Q: The target is a hydrolase from Edaphobacter acidisoli: MTRPIDLRRTAHLCIDLQNGFVEKGAPVEVPAARDIIPTVNAISTAIRKSEAINIFVQFTLGSPDVQSWSNWFARMPESQRPQQERFLERGSHYHQLWPDLAVMPADLKVEKSRFSAFIPGASDLNELLKRRGLNTLIITGTLTNVCCESTARDAMQMNYRVIFIEDATAARTPAEHNAAIANMRSTFGEVLTAKHLIANLHAS

The starting nanobody, numbered sequentially along its chain: QVQLVESGGGLVQVGGSLRLSCVVSGSISSDSTYGWYRQAPGKRREMVADINYNGKTEYAGSVKGRFTISRDNAKKTSYLQMNNVKPEDTGVYYCRLLSDEIYWGQGTQVTVSS

Here is the predicted structure of the unmutated complex.
Amino acid sequence: MTRPIDLRRTAHLCIDLQNGFVEKGAPVEVPAARDIIPTVNAISTAIRKSEAINIFVQFTLGSPDVQSWSNWFARMPESQRPQQERFLERGSHYHQLWPDLAVMPADLKVEKSRFSAFIPGASDLNELLKRRGLNTLIITGTLTNVCCESTARDAMQMNYRVIFIEDATAARTPAEHNAAIANMRSTFGEVLTAKHLIANLHAS
Amino acid sequence: QVQLVESGGGLVQVGGSLRLSCVVSGSISSDSTYGWYRQAPGKRREMVADINYNGKTEYAGSVKGRFTISRDNAKKTSYLQMNNVKPEDTGVYYCRLLSDEIYWGQGTQVTVSS
Repeated sequence: MTRPIDLRRTAHLCIDLQNGFVEKGAPVEVPAARDIIPTVNAISTAIRKSEAINIFVQFTLGSPDVQSWSNWFARMPESQRPQQERFLERGSHYHQLWPDLAVMPADLKVEKSRFSAFIPGASDLNELLKRRGLNTLIITGTLTNVCCESTARDAMQMNYRVIFIEDATAARTPAEHNAAIANMRSTFGEVLTAKHLIANLHAS
Repeated sequence: QVQLVESGGGLVQVGGSLRLSCVVSGSISSDSTYGWYRQAPGKRREMVADINYNGKTEYAGSVKGRFTISRDNAKKTSYLQMNNVKPEDTGVYYCRLLSDEIYWGQGTQVTVSS
């Protein structure tokens, strides 16, 4: 059984539950993302009733990223690159958080421009966490095996306690999801279900 | 390298039937989702149907009851059976595969004539 969670030092990171990932037919659609929304909302609601905080993370790309992350954009077919360079710009439809995601005024929002929110220059997340004395991260969102795993693995190596929620994360296929969960469970964090997490919030 | 090749498009009379096929070459995960999308001139590409690895299907409201998506995992092929076609079904039909990446075919033209 995991040690108690110090809620005063805990943030829930809800990663990339934006229209571009959730909406059917979106450029980077994750079909299972629609299925996890109620579970993520249950977690964020429980977090709001505790001393912990919710941080909603949005993958945000703009013109500077086309140059500074050119090796990633070069992997895309040329016919798709103009759309892929812009669809997650701040203010775009696909950048917006999913309408059914429960986001409240007291919740925080952070942008990131890489898969991991801890890549230098990609996000203000680490500065925010340090300023608030936060040392424990609960991970939900999309994609299990990309932004969620990448962020979680960096966080673990930066000495954050990582709690990864297997039924509140989603990948494009079950195989990719299960592989990421196996990596997290073996080495990089504690893997819980939403039910187990919420029970631990009450016991703290 | 994953490639998707659509076939079966062409001219069809209003009320008629047409079957589209999408054959996938290359290595893909067995838990991928096949989809069909279409784009009429001057309009945005829209979802028509998809089918996941468990055989669960979803359809756009405009085609429900008329179109049927299916898949043959052994042949790495998706089919779109289009029955009782209407003029508004005219467009370029694209196969989409949701796998480790999102893959698109080149498209096949379907034209519904009166």

A: The structures and binding effects that follow, however plausible, are computed rather than measured.

Q: Tell me plainly whether L98R with D100G is predicted to help or harm binding.

A: It harms predicted binding. In the incumbent, the best design so far, CDR3 residue L98 rests against the target's P31 and R172, while the backbone of D100 hydrogen-bonds to that arginine. The mutant has no reliable placement. A positive charge near R172 or a floppier loop could be responsible, but the two mutations can't be separated here.

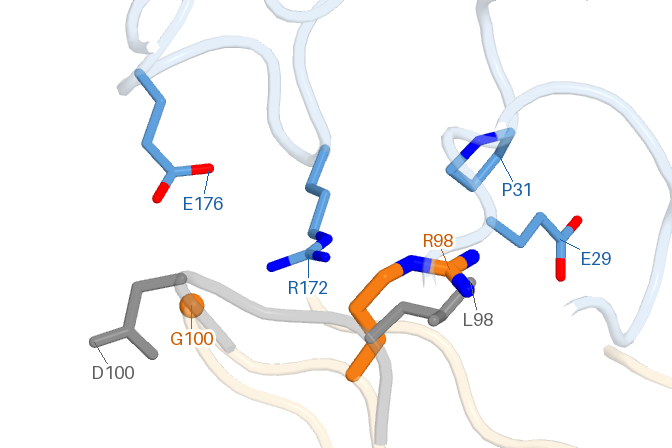
L98R and D100G near target E29, P31, R172 and E176, with old side chains gray, new ones orange and target residues blue. Throughout, dashed lines are the polar contacts of just the one model drawn; a bond that most other predictions lack is treated as absent in the text.

Q: If you tried D50W, what outcome would you anticipate?

A: A decline in predicted binding. D50, in CDR2, forms a salt bridge with the target's K24. Tryptophan is bulky and cannot pair charges, which may be why the mutant finds no convincing fit.

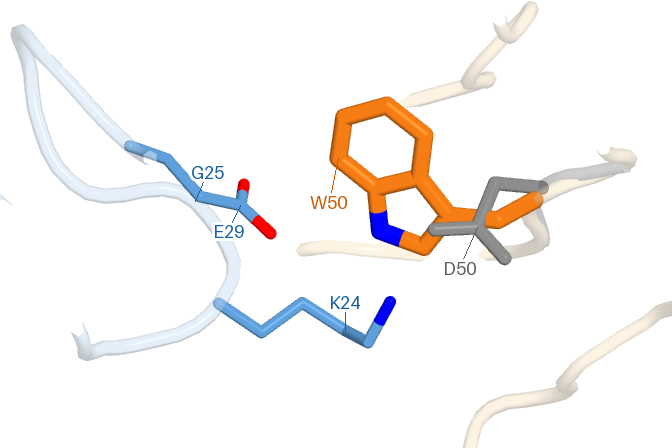
D50W laid onto the earlier pose, near target K24, G25 and E29.

Q: Does D50T make the association less stable?

A: Yes, it is predicted to, and the pose is again uncertain. Threonine is small, so bulk alone can't explain both results. Their shared loss is the negative charge facing target K24.

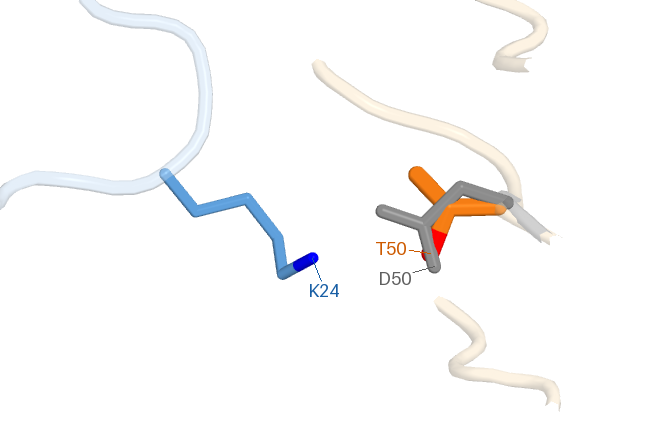
D50T laid onto the earlier pose, beside target K24.

Q: Does R96K help or harm?

A: It harms, by the prediction. R96, in CDR3, makes a salt bridge with the target's E29. Lysine keeps the charge, yet no dependable pose emerges. Arginine's longer reach and broad hydrogen-bonding tip probably matter too.

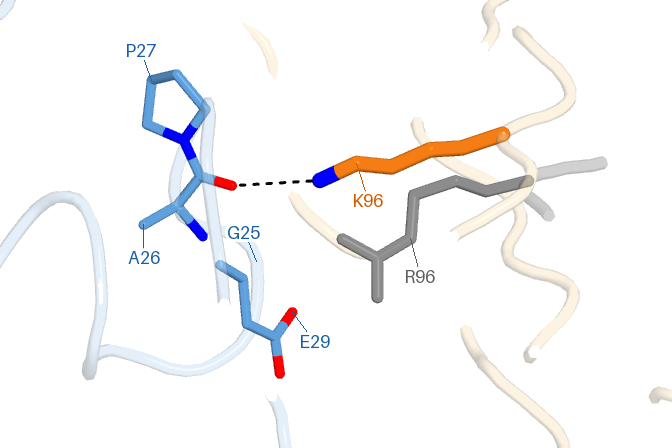
R96K near target G25, A26, P27 and E29.

Q: What would you anticipate from I102S?

A: A predicted decline. I102, in CDR3, lies against the target's V28 and R172. Small, polar serine offers little nonpolar surface to replace that contact, a likely reason the mutant can't be placed with confidence.

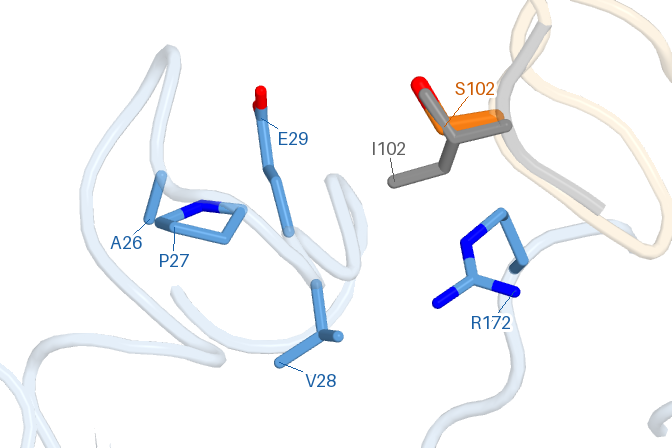
I102S laid onto the earlier pose, near target A26, P27, V28, E29 and R172.

Q: Does R96W with S99A make the association less stable?

A: Yes, the modelled association weakens and its geometry is unclear. Tryptophan cannot replace the salt bridge to target E29, whereas S99, also in CDR3, only grazes the target's R172, T173 and E176. Losing the arginine is the likelier cause, though this mutant doesn't isolate it.

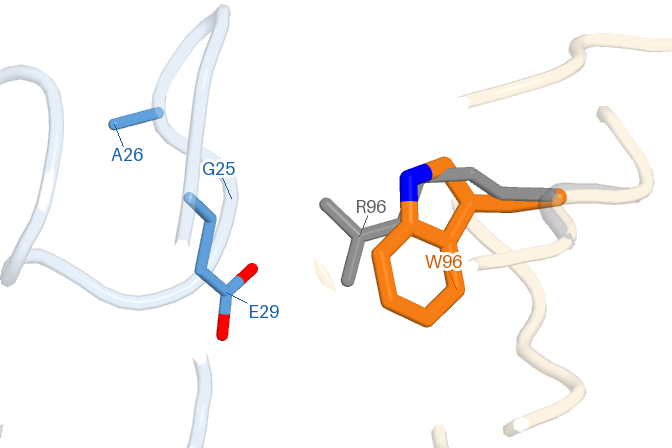
R96W laid onto the earlier pose, near target G25, A26 and E29.

Q: Plainly, does L98K help or harm?

A: It harms predicted binding and leaves no trustworthy pose. Like the earlier arginine, lysine puts a positive charge where leucine meets the target's P31 and R172. That spot seems to prefer an uncharged, nonpolar side chain.

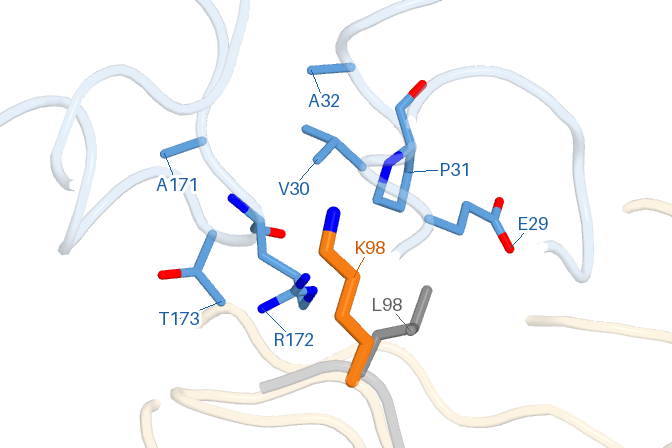
L98K laid onto the earlier pose, near target E29, P31 and R172.

Q: What outcome would you expect for R96L?

A: A decline in computed binding, with no settled placement. Leucine has no charge to offer target E29. Together with the lysine and tryptophan mutants, this suggests that the position needs arginine's charge and shape together.

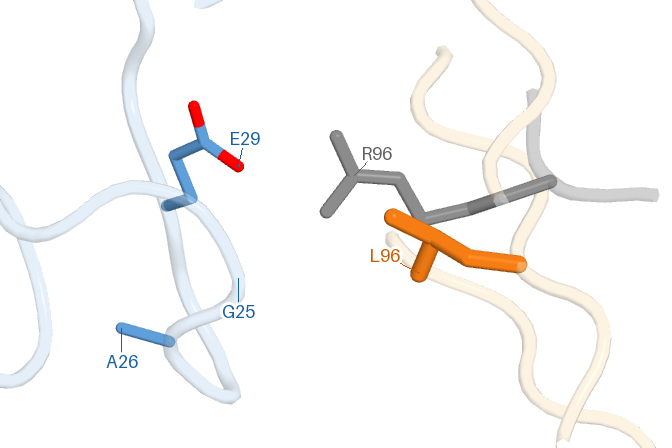
R96L near target G25, A26 and E29.

Q: Does I102Q make the association less stable?

A: Yes, in the prediction, and the binder's position is in doubt. Glutamine is larger than serine but still polar, so the target's V28 and R172 apparently favor isoleucine's branched hydrocarbon. The starting design remains the incumbent.

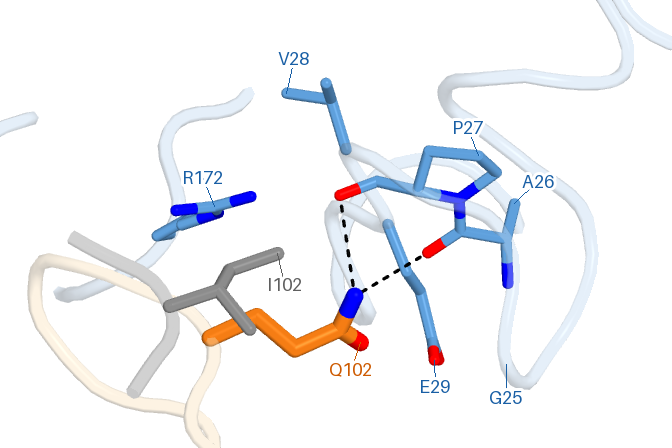
I102Q near target V28, E29 and R172.

Q: Does Y103R help or harm?

A: It helps predicted binding. Y103, at the end of CDR3, has no lasting contact with the target, while arginine's long side chain lies against the target's P77. Elsewhere, binder D31 loses its hydrogen bond to the backbone of target A175, and binder E101 its salt bridge with target R75. The new packing may contribute, but the contacts don't fully explain the gain. This mutant becomes the incumbent.

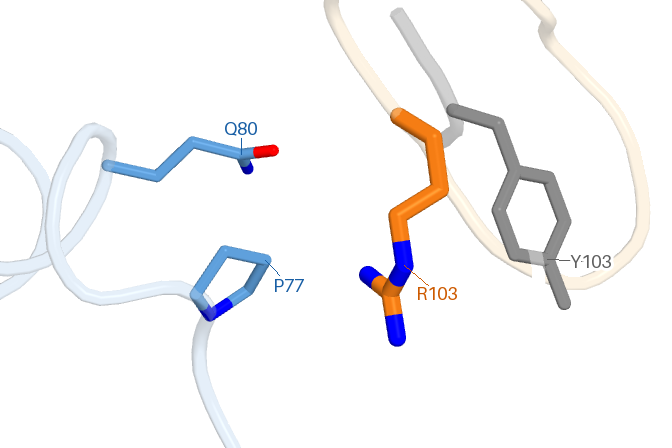
Y103R near target P77 and Q80.

Q: If you added D31E, what would you anticipate?

A: A large improvement in predicted binding. In the incumbent, D31 of CDR1 packs only against the target's T173. Glutamate touches T173, P174 and A175, and restores the hydrogen bond to the A175 backbone. Its extra carbon plausibly brings the acid within better reach of this helix start, where exposed backbone NH groups suit a negative charge. D31E is carried forward with Y103R.

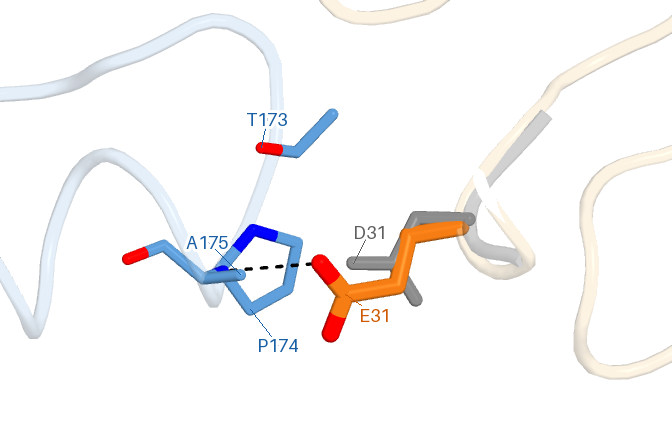
D31E near target T173, P174 and A175.

Q: Does E101Y make the association less stable?

A: Yes, far less stable in the model. In the current incumbent, CDR3 residue E101 again has its salt bridge with target R75. Tyrosine instead packs against the target's W72, R75 and M76, and the pose shifts. Binder R96 gains a hydrogen bond to the backbone of target P27, and binder S99 and D100 make new polar contacts with target R172. But R96 loses its salt bridge to target E29, and binder L98 comes away from E29 and R172. Those losses seem to outweigh the gains.

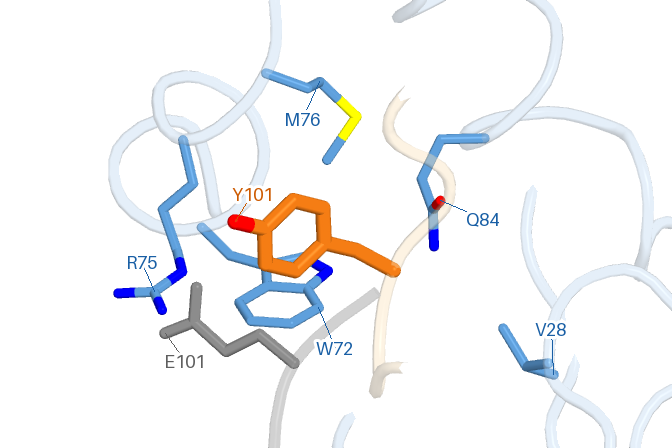
E101Y, with the old binder laid onto the new pose, near target W72, R75 and M76.

Q: Tell me whether D100Y with E101F helps or harms.

A: It helps, according to the prediction. D100 sits near the like charge of the target's E176. Tyrosine removes that presumed repulsion, packs against E176 and keeps the backbone hydrogen bond to target R172. F101 gives up the salt bridge with target R75 and only brushes R172, so that bridge appears dispensable. Binder R96 gains packing with target G25 and a hydrogen bond to the A26 backbone, while binder E31 stops packing against target A175. Neither mutation can be credited alone, and both join the incumbent.

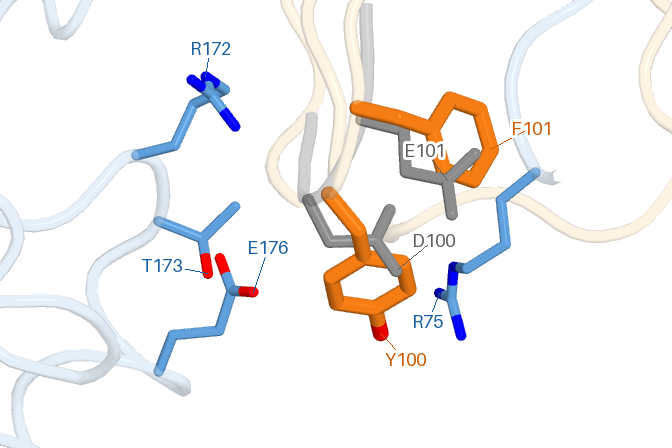
D100Y and E101F near target R75, R172, T173 and E176.

Q: What would you anticipate from Y53D?

A: A decline in modelled binding. Y53, in CDR2, rests on the target's P174, and aromatic rings pair well with proline. Aspartate makes no persistent contact. Binder E58 also loses its packing against target K24, and binder R96 its contacts with target G25 and A26, so the tyrosine may steady the wider interface.

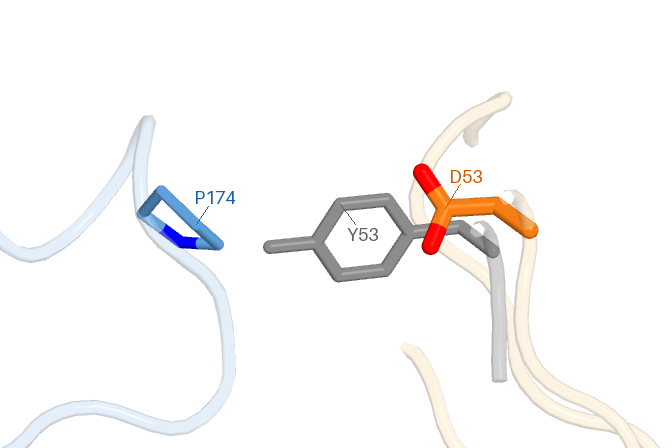
Y53D beside target P174.

Q: Does E31Y make the association less stable?

A: Yes, it is predicted to. Tyrosine covers the target's T173, P174 and A175 but lacks glutamate's hydrogen bond to the A175 backbone. That bond seems to be worth more than added bulk, so E31 stays.

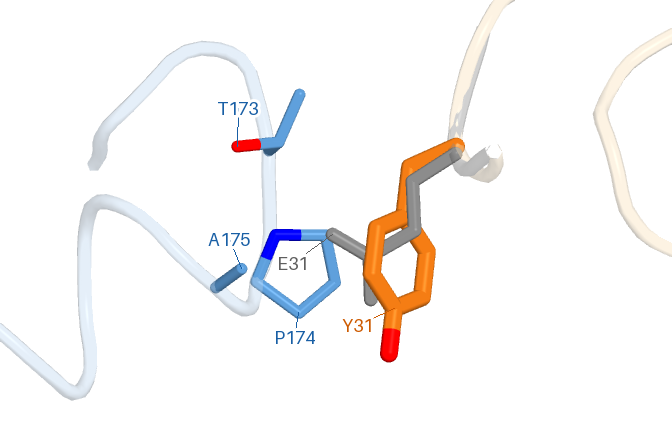
E31Y near target T173, P174 and A175.

Q: Which design comes out best?

A: The one carrying D31E, D100Y, E101F and Y103R. Its predicted binding is far better than the start's, and its interface is modelled with confidence.

Its sequence is: QVQLVESGGGLVQVGGSLRLSCVVSGSISSESTYGWYRQAPGKRREMVADINYNGKTEYAGSVKGRFTISRDNAKKTSYLQMNNVKPEDTGVYYCRLLSYFIRWGQGTQVTVSS

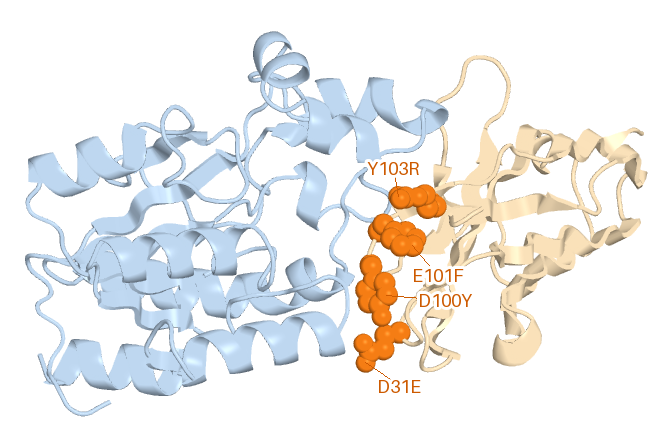
The final complex, with the target pale blue, the binder pale orange and the side chains that differ from the start as orange spheres.

Q: What does this target want from a binder?

A: The predictions favor three polar anchors on the binder: glutamate at 31 for the target's A175 backbone, aspartate at 50 for its K24, and arginine at 96 for its E29. Binder E58 also pairs with K24, and framework residues Y37, M47 and W104 touch the target's G25, K24 and Q80 respectively, though none of these four is varied.

They also favor nonpolar packing from binder L98 and I102 around the target's V28, P31 and R172, tyrosine at 53 against its P174, and arginine at 103 against its P77. Binder Y100, beside target E176, is favored as a pair with F101.

They disfavor removing the acid at 50, replacing R96 even with lysine, a positive charge at 98, polar residues at 102, aspartate at 53, and tyrosine at 31 or 101. New contacts appear to be a poor trade when they displace the anchors.